# Side-chain substitutions in a minibinder against a bacterial MPN domain-containing protein

The binder covers a mixed surface on its target, a bacterial MPN domain-containing protein. Nonpolar and charged side chains project from a helical stretch, and nearby loops present two tryptophans and exposed backbone. All structures and binding effects described here are computational estimates that experiments would have to confirm.

Target sequence: MVVEISKHALEGMKEHAERGYPDEVCGVMMGDGGVVSEFAECRNLNTERAHDRYELDPLSFNSADTAAREKNLNIVGIYHSHPDHPARPSETDRVRAWGGWGYLIMSIEKGSLKDSTLWYLNEETGQFERADFSVRD

Starting minibinder, 69 residues: LEELIKKYLEERKKKGPLRPSELLRELIKVVKEYFKEQGLEEEFEKLIGEILQEIWEMMQEYQREIRKQ

Computed backbone of the complex, before any changes:
């Protein structure tokens, strides 16, 4: 499970999410041993304005996976933004979730990051459970 | 193409869970070999975006089916 996100990765994901406002953005978290040390932006294919869904581009994902392997890292989760909505997973987020990955949700209110939350799917209940993380330099 | 991926996913179910990136890589390999066997390697490269989209959608559908069981 992710227990730590580097300041570098968090700032990078924050910049991506703020730059994409008012559109939802998404990408991957990359790390090892419960520490996210890198990230990669992915294209969100969803052109609709439904605030409860994103469509991660599989080409972006495949490229990010290749980059992670070159750095001896793994994709350990997904991040995405909720422009002007709380940092809470939607029903769509839950239905699409993979067990074993962390889901970082970033609430961007009026163009600025207001909250970030980390979630894991409990495969027995089918529900997201909130997880804590720390930020390190 | 859908039948190939569906058949592979049913067989893969018996081996236990994989991380999504590992399953994606396995499915890409399966589809690529299928195109190679047909002499269509160039067509695979031209259609890689569409193939990845189809694989991804089928993986998500497969994951939802497992959760219902």
């Amino acid at each position: 499970m992710v227990v730590e996100i580097s300041k570098h990765a968090l700032e990078g994901m924050k910049e991506h999410a703020e730059r994409g406002y008012p559109d939802e953005v998404c990408g991957v978290m990359m790390g090892d041993g419960g520490v996210v040390s890198e990230f990669a932006e992915c294209r969100n294919l969803n052109t609709e304005r439904a605030h409860d869904r994103y469509e991660l581009d599989p080409l972006s994902f495949n490229s990010a996976d290749t980059a992670a392997r070159e750095k001896n890292l793994n994709i350990v989760g997904i991040y995405h933004s909720h422009p002007d909505h709380p940092a809470r997973p939607s029903e769509t987020d839950r239905v699409r979730a993979w067990g074993g990955w962390g889901y970082l949700i970033m609430s961007i209110e009026k163009g600025s990051l207001k909250d970030s939350t980390l979630w894991y799917l409990n495969e027995e209940t089918g529900q997201f459970e909130r997880a804590d993380f720390s930020v390190r330099d | 193409l859908e039948e190939l991926i569906k058949k592979y996913l049913e067989e893969r179910k018996k081996k236990g869970p994989l991380r999504p990136s590992e399953l994606l890589r396995e499915l890409i390999k399966v589809v690529k070999e299928y195109f190679k066997e047909q002499g269509l390697e160039e067509e695979f490269e031209k259609l890689i975006g569409e193939i990845l989209q189809e694989i991804w959608e089928m993986m998500q559908e497969y994951q939802r089916e497992i959760r219902k069981q």

The binder engages through its second and third helices. From helix 2, Pro20 rests on target Trp98 and Trp101, Ser21 and Leu24 meet target Phe61, and Arg25 forms a salt bridge with target Asp65, close to the like charge of target Arg69. From helix 3, Leu52, Gln53 and Trp56 gather around target Pro58, Met59 and Gln63 lie against target Trp98, and Arg67 hydrogen-bonds to the backbone of target Val95 and Ala97. All substitutions are in the binder, and each candidate is made from, and compared with, the best design so far.

1. With Arg19 to Gln and Ser21 to Arg, predicted affinity falls. Arg19 only grazes target Asn74, whereas Ser21 sits against target Phe61, where a long, charged side chain may be hard to accommodate. The candidate cannot be placed reliably on the target, so this remains an inference.

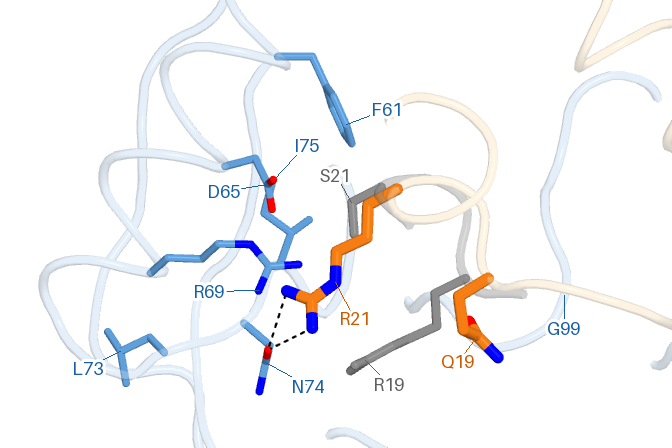
Ser21 to Arg and Arg19 to Gln near target Phe61, Asp65 and Asn74, with old side chains gray, new ones orange and target residues blue. Dashes in these pictures mark polar contacts in a single prediction; some don't hold up in repeat predictions, and the text doesn't count them.

2. The candidate carrying Pro20 to Gln, Leu52 to Phe and Arg67 to Lys ranks lower. It alters three contact sites at once: the target's tryptophan pair, its Pro58 and Leu59, and its backbone at Val95 and Ala97. No dependable pose shows which change matters.

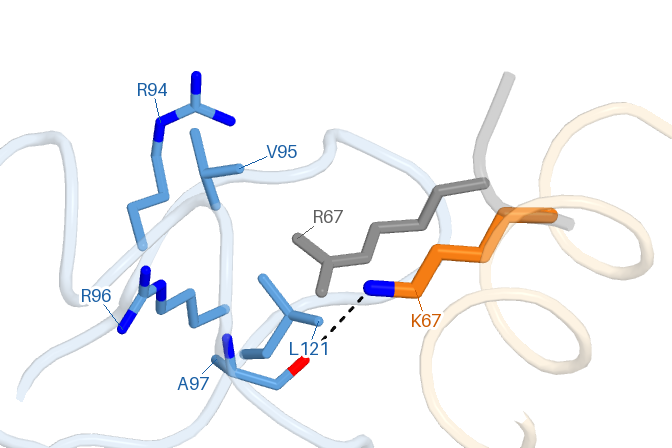
Arg67 to Lys beside target Arg94, Val95, Ala97 and Leu121.

3. Combining Arg19 to Glu, Trp56 to Tyr and Arg64 to Ala is predicted to be deleterious. Both arginines are peripheral, but Trp56 spans target Pro58 and Phe61. The smaller tyrosine ring may cover this nonpolar patch less well, although the new arrangement is uncertain.

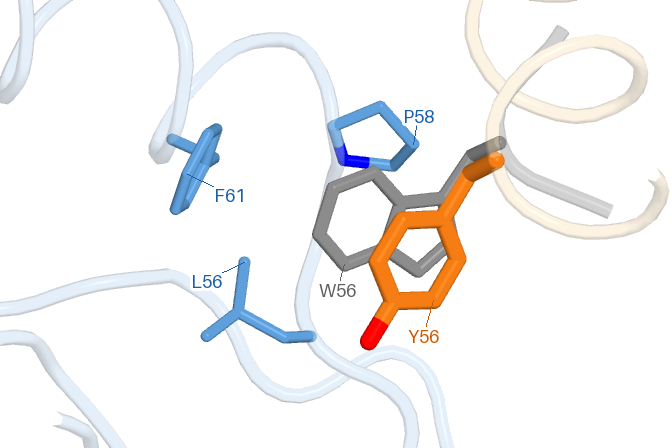
Trp56 to Tyr with target Leu56, Pro58 and Phe61.

4. Pro20 to Tyr, Ser21 to Asp and Arg25 to Thr are together expected to reduce affinity. Threonine cannot reproduce the salt bridge to target Asp65, and aspartate would put a charge beside target Phe61. Either could contribute, as could the bulkier tyrosine, but no reliable complex emerges.

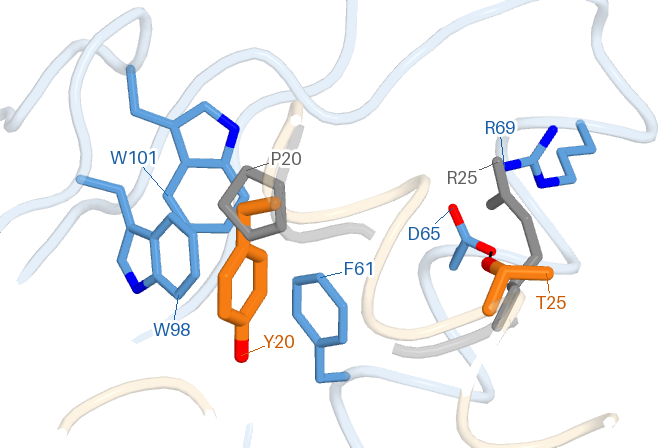
Pro20 to Tyr and Arg25 to Thr with target Phe61, Asp65, Arg69, Trp98 and Trp101.

5. After Arg25 to Val and Gln60 to Arg, predicted affinity falls. Valine removes the charge that pairs with target Asp65, while the new arginine may be repelled by target Arg96, which Gln60 lightly touches. The binding mode is unresolved, and the starting design remains the best so far.

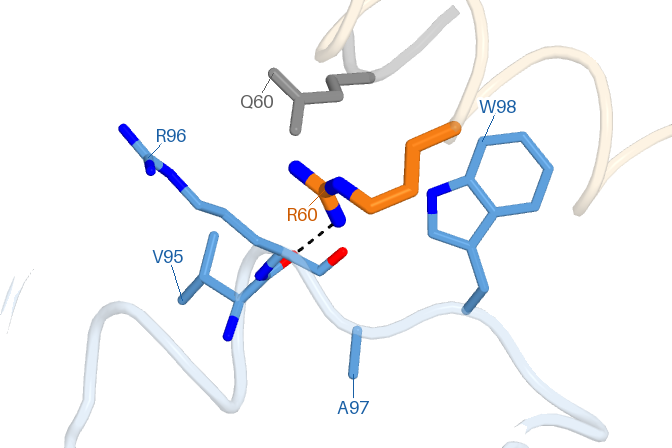
Gln60 to Arg near target Arg96 and Trp98.

6. With Gln63 to Asn and Arg64 to Gln, predicted affinity rises sharply. Asn63 keeps the packing against target Trp98 and adds a hydrogen bond to the backbone of target Ala97, suggesting that an amide on a side chain one carbon shorter is better placed. Position 64 still only brushes target Val95, while binder Leu24 gains contact with target Asn62. The new bond is a plausible cause, though neither substitution is tested alone. Both are carried forward.

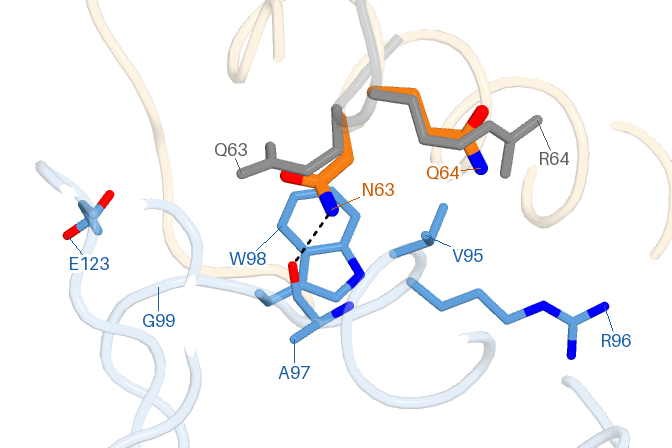
Gln63 to Asn and Arg64 to Gln beside target Val95, Ala97 and Trp98.

7. Pairing Arg19 to Glu with Pro20 to Leu is predicted to be strongly deleterious. Glu19 now lies against target Trp101, and Leu20 reaches target Phe61 as well as both tryptophans, but binder Leu24 loses target Asn62. The added contacts may come at a cost, since proline's rigid ring can help define the start of a helix and glutamate is a poor partner for an aromatic face.

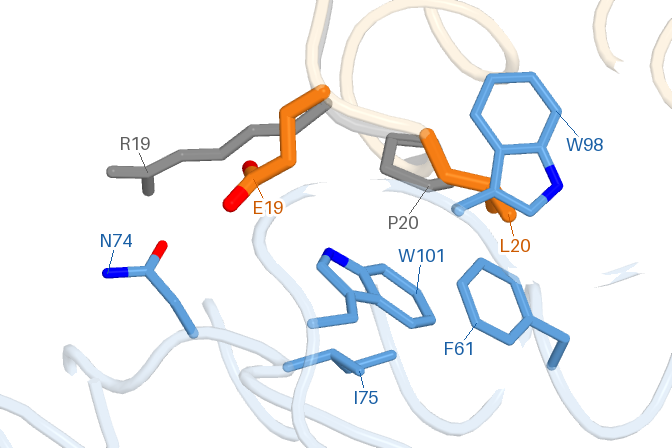
Pro20 to Leu and Arg19 to Glu with target Phe61, Asn74, Trp98 and Trp101.

8. A candidate with Arg25 to Tyr, Leu52 to His and Arg67 to Phe ranks far lower. In the best design so far, Arg67 hydrogen-bonds to the backbone of target Arg94, Val95 and Ala97, which a phenylalanine side chain cannot do. The candidate also gives up the salt-bridging arginine and a nonpolar leucine, and its own contacts cannot be assigned with confidence.

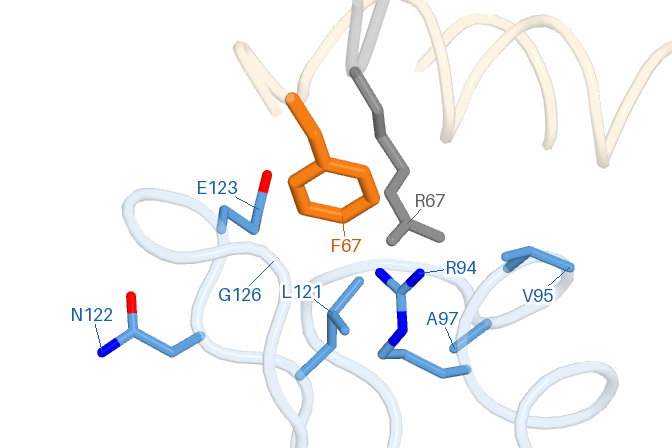
Arg67 to Phe near target Arg94, Val95, Ala97 and Leu121.

9. Gly16 to Pro, Leu24 to Phe and Ile48 to Leu are jointly expected to enhance affinity. Phe24 retains the leucine's partners, target Phe61 and Asn62, and may offer them a broader, aromatic surface. Leu48 just reaches target Leu59, and binder Arg25 gains packing against target Asp65. Pro16 makes no lasting contact but could stiffen its loop. The effects cannot be separated, and all three substitutions are kept.

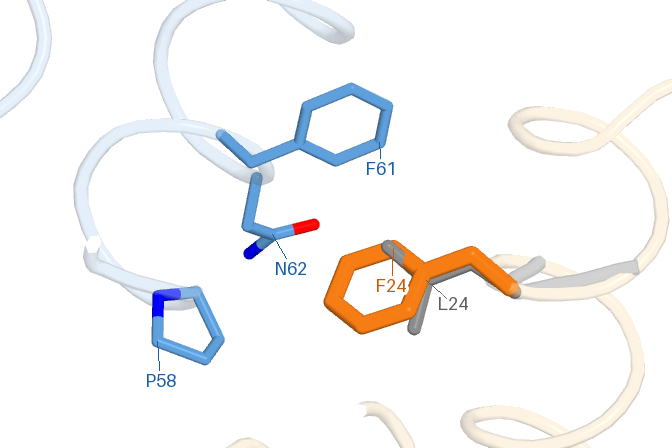
Leu24 to Phe with target Pro58, Phe61 and Asn62.

10. The combination of Lys6 to Arg and Ile66 to Val is predicted to be neutral. Both changes are conservative, and neither position holds a steady contact with the target before or after. The candidate is not adopted.

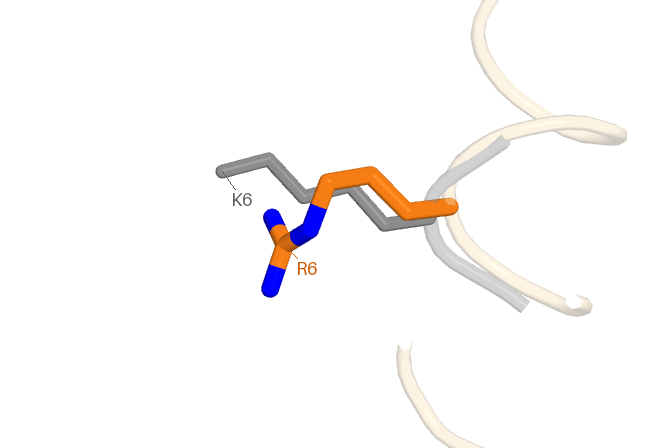
Lys6 to Arg, with no target residue close enough to draw.

11. With Arg25 to Ile, Leu52 to Val and Gln60 to Arg, predicted affinity falls steeply. Isoleucine cannot form a salt bridge with target Asp65, and valine may be too short to fill the place of Leu52 against target Pro58, Leu59 and Asn62. Repulsion from target Arg96 is again possible, but there is no trustworthy pose to confirm these readings.

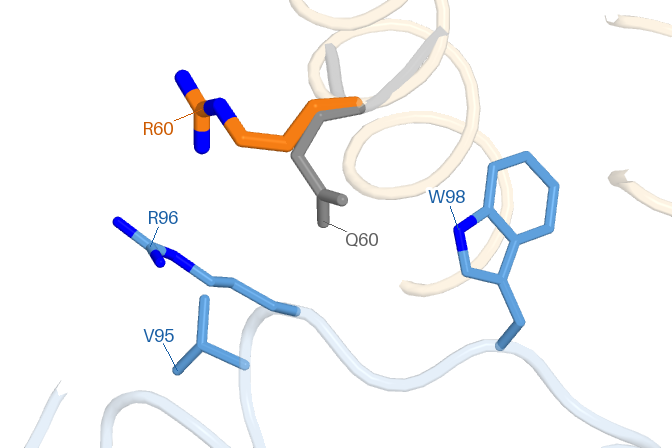
Gln60 to Arg near target Val95, Arg96 and Trp98, with the candidate laid onto the earlier design's pose.

12. Introducing Leu23 to Val, Arg25 to Ala and Gly49 to Met is expected to reduce affinity greatly. Leu23 only skims target Trp98 and Gly49 has no steady partner, so the clearest loss is the pairing of Arg25 with target Asp65. The candidate's placement is uncertain, and the other substitutions may contribute.

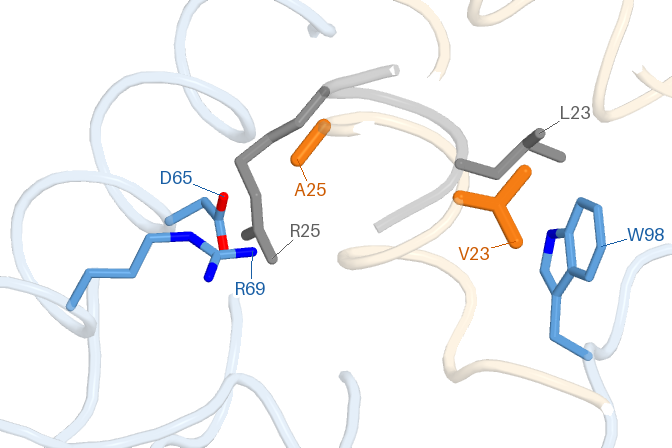
Arg25 to Ala and Leu23 to Val with target Asp65, Arg69 and Trp98.

13. The candidate bearing Arg19 to Leu and Met58 to Glu ranks much lower. Position 19 loses its faint contact with target Asn74, position 58 stays clear of the target, and binder Arg67 gains packing against target Val95. These small differences do not explain so large a drop.

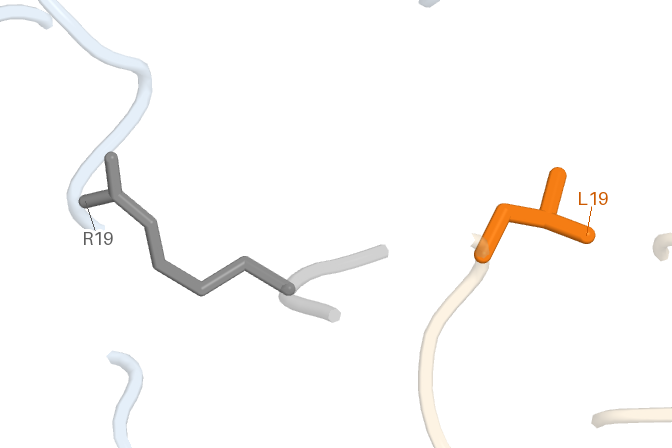
Arg19 to Leu, with the old binder laid onto the new pose and no target residue near enough to draw.

14. Leu1 to Met together with Lys6 to Arg is predicted to be beneficial. Neither position engages the target steadily in either design, so the contacts offer no explanation. Arg6 also appears in the neutral candidate 10, but with a different companion, so the effect of Met1 is not isolated. Both substitutions are retained.

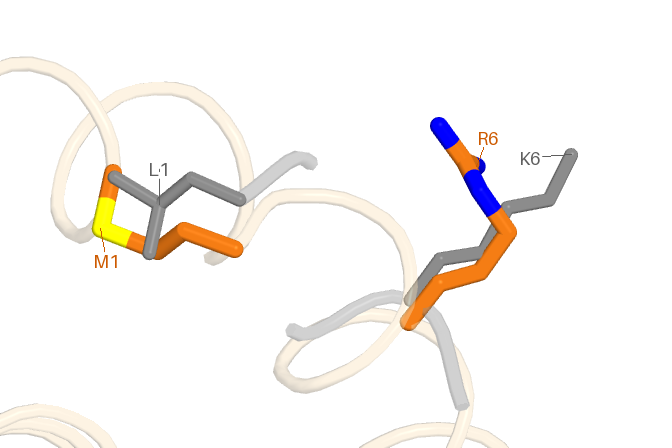
Leu1 to Met and Lys6 to Arg, with no target residue within drawing range.

15. Following Arg19 to Val and Arg67 to Ile, predicted affinity falls. Val19 grazes target Trp101 in place of Asn74. Ile67 still meets target Leu121 but loses the hydrogen bonds to the target backbone. Binder Gln60, which in the best design so far lies against target Arg96 and bonds to its backbone, loses both interactions. Nonpolar contact alone seems insufficient here.

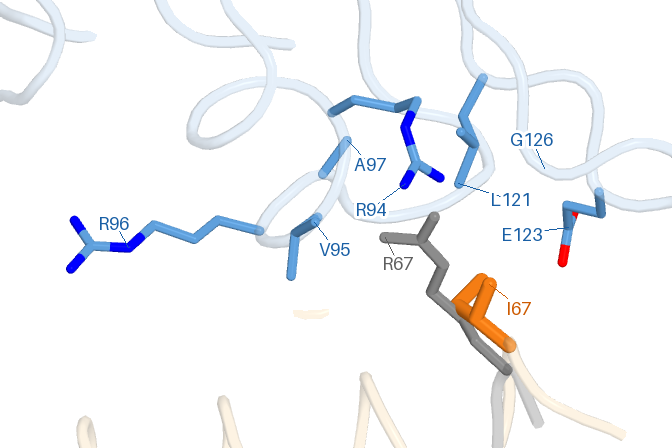
Arg67 to Ile with target Arg94, Val95, Arg96, Ala97 and Leu121.

16. With Ser21 to Ile and Arg67 to Lys, the candidate ranks lower. Ile21 keeps target Phe61 and extends to target Asp65, while binder Arg25 loses its packing there, possibly through crowding. Lys67 preserves the backbone hydrogen bonds but not the contact with target Leu121, and binder Gln60 again releases target Arg96. Arginine's flat guanidinium group may therefore supply more than charge.

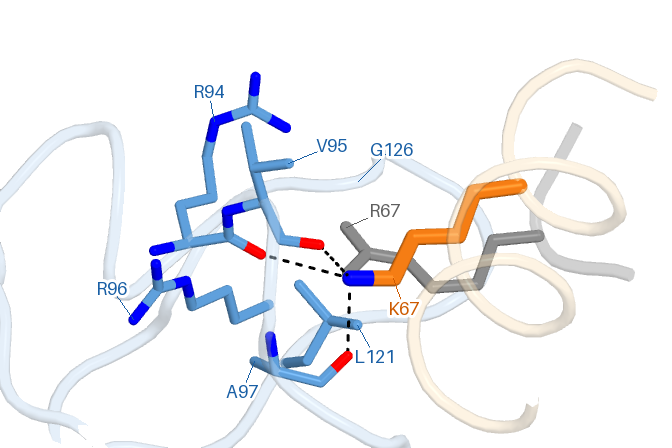
Arg67 to Lys among target Arg94, Val95, Arg96, Ala97 and Leu121.

The best design overall is candidate 14, which ranks far higher than the start and has a confidently predicted interface. It carries Leu1 to Met, Lys6 to Arg, Gly16 to Pro, Leu24 to Phe, Ile48 to Leu, Gln63 to Asn and Arg64 to Gln.

Final sequence: MEELIRKYLEERKKKPPLRPSELFRELIKVVKEYFKEQGLEEEFEKLLGEILQEIWEMMQEYNQEIRKQ

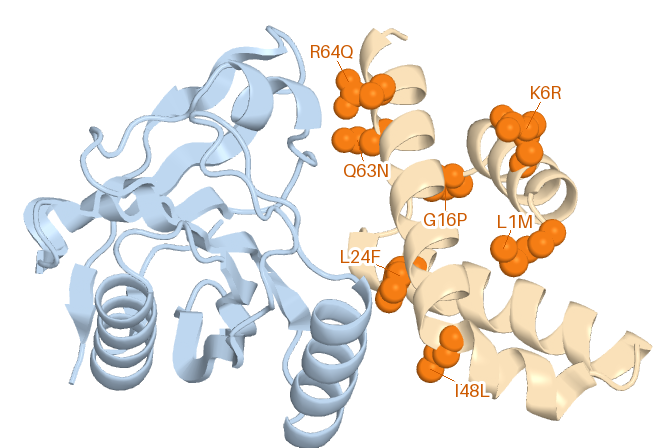
The final complex, with the target pale blue, the binder pale orange and side chains that differ from the start as orange spheres.

The predictions favor a binder that covers the target's Pro58, Leu59 and Phe61 with aromatic and aliphatic side chains, here Phe24, Leu48, Leu52 and Trp56, with Gln53 and a small Ser21 alongside. Pro20 packs against both target tryptophans, and Met59 against target Trp98. Around this packing they favor well-placed polar groups: Arg25 for the salt bridge to target Asp65, and Gln60, Asn63 and Arg67 for hydrogen bonds to the target backbone from Arg94 to Ala97.

They disfavor uncharged residues at binder position 25, larger side chains at 20 and 21, arginine at 60, and the tested replacements of Leu52, Trp56 and Arg67. Every candidate that replaces Arg19 also ranks lower, despite its marginal contact. Because substitutions always occur in groups, each of these preferences is an inference from combined effects.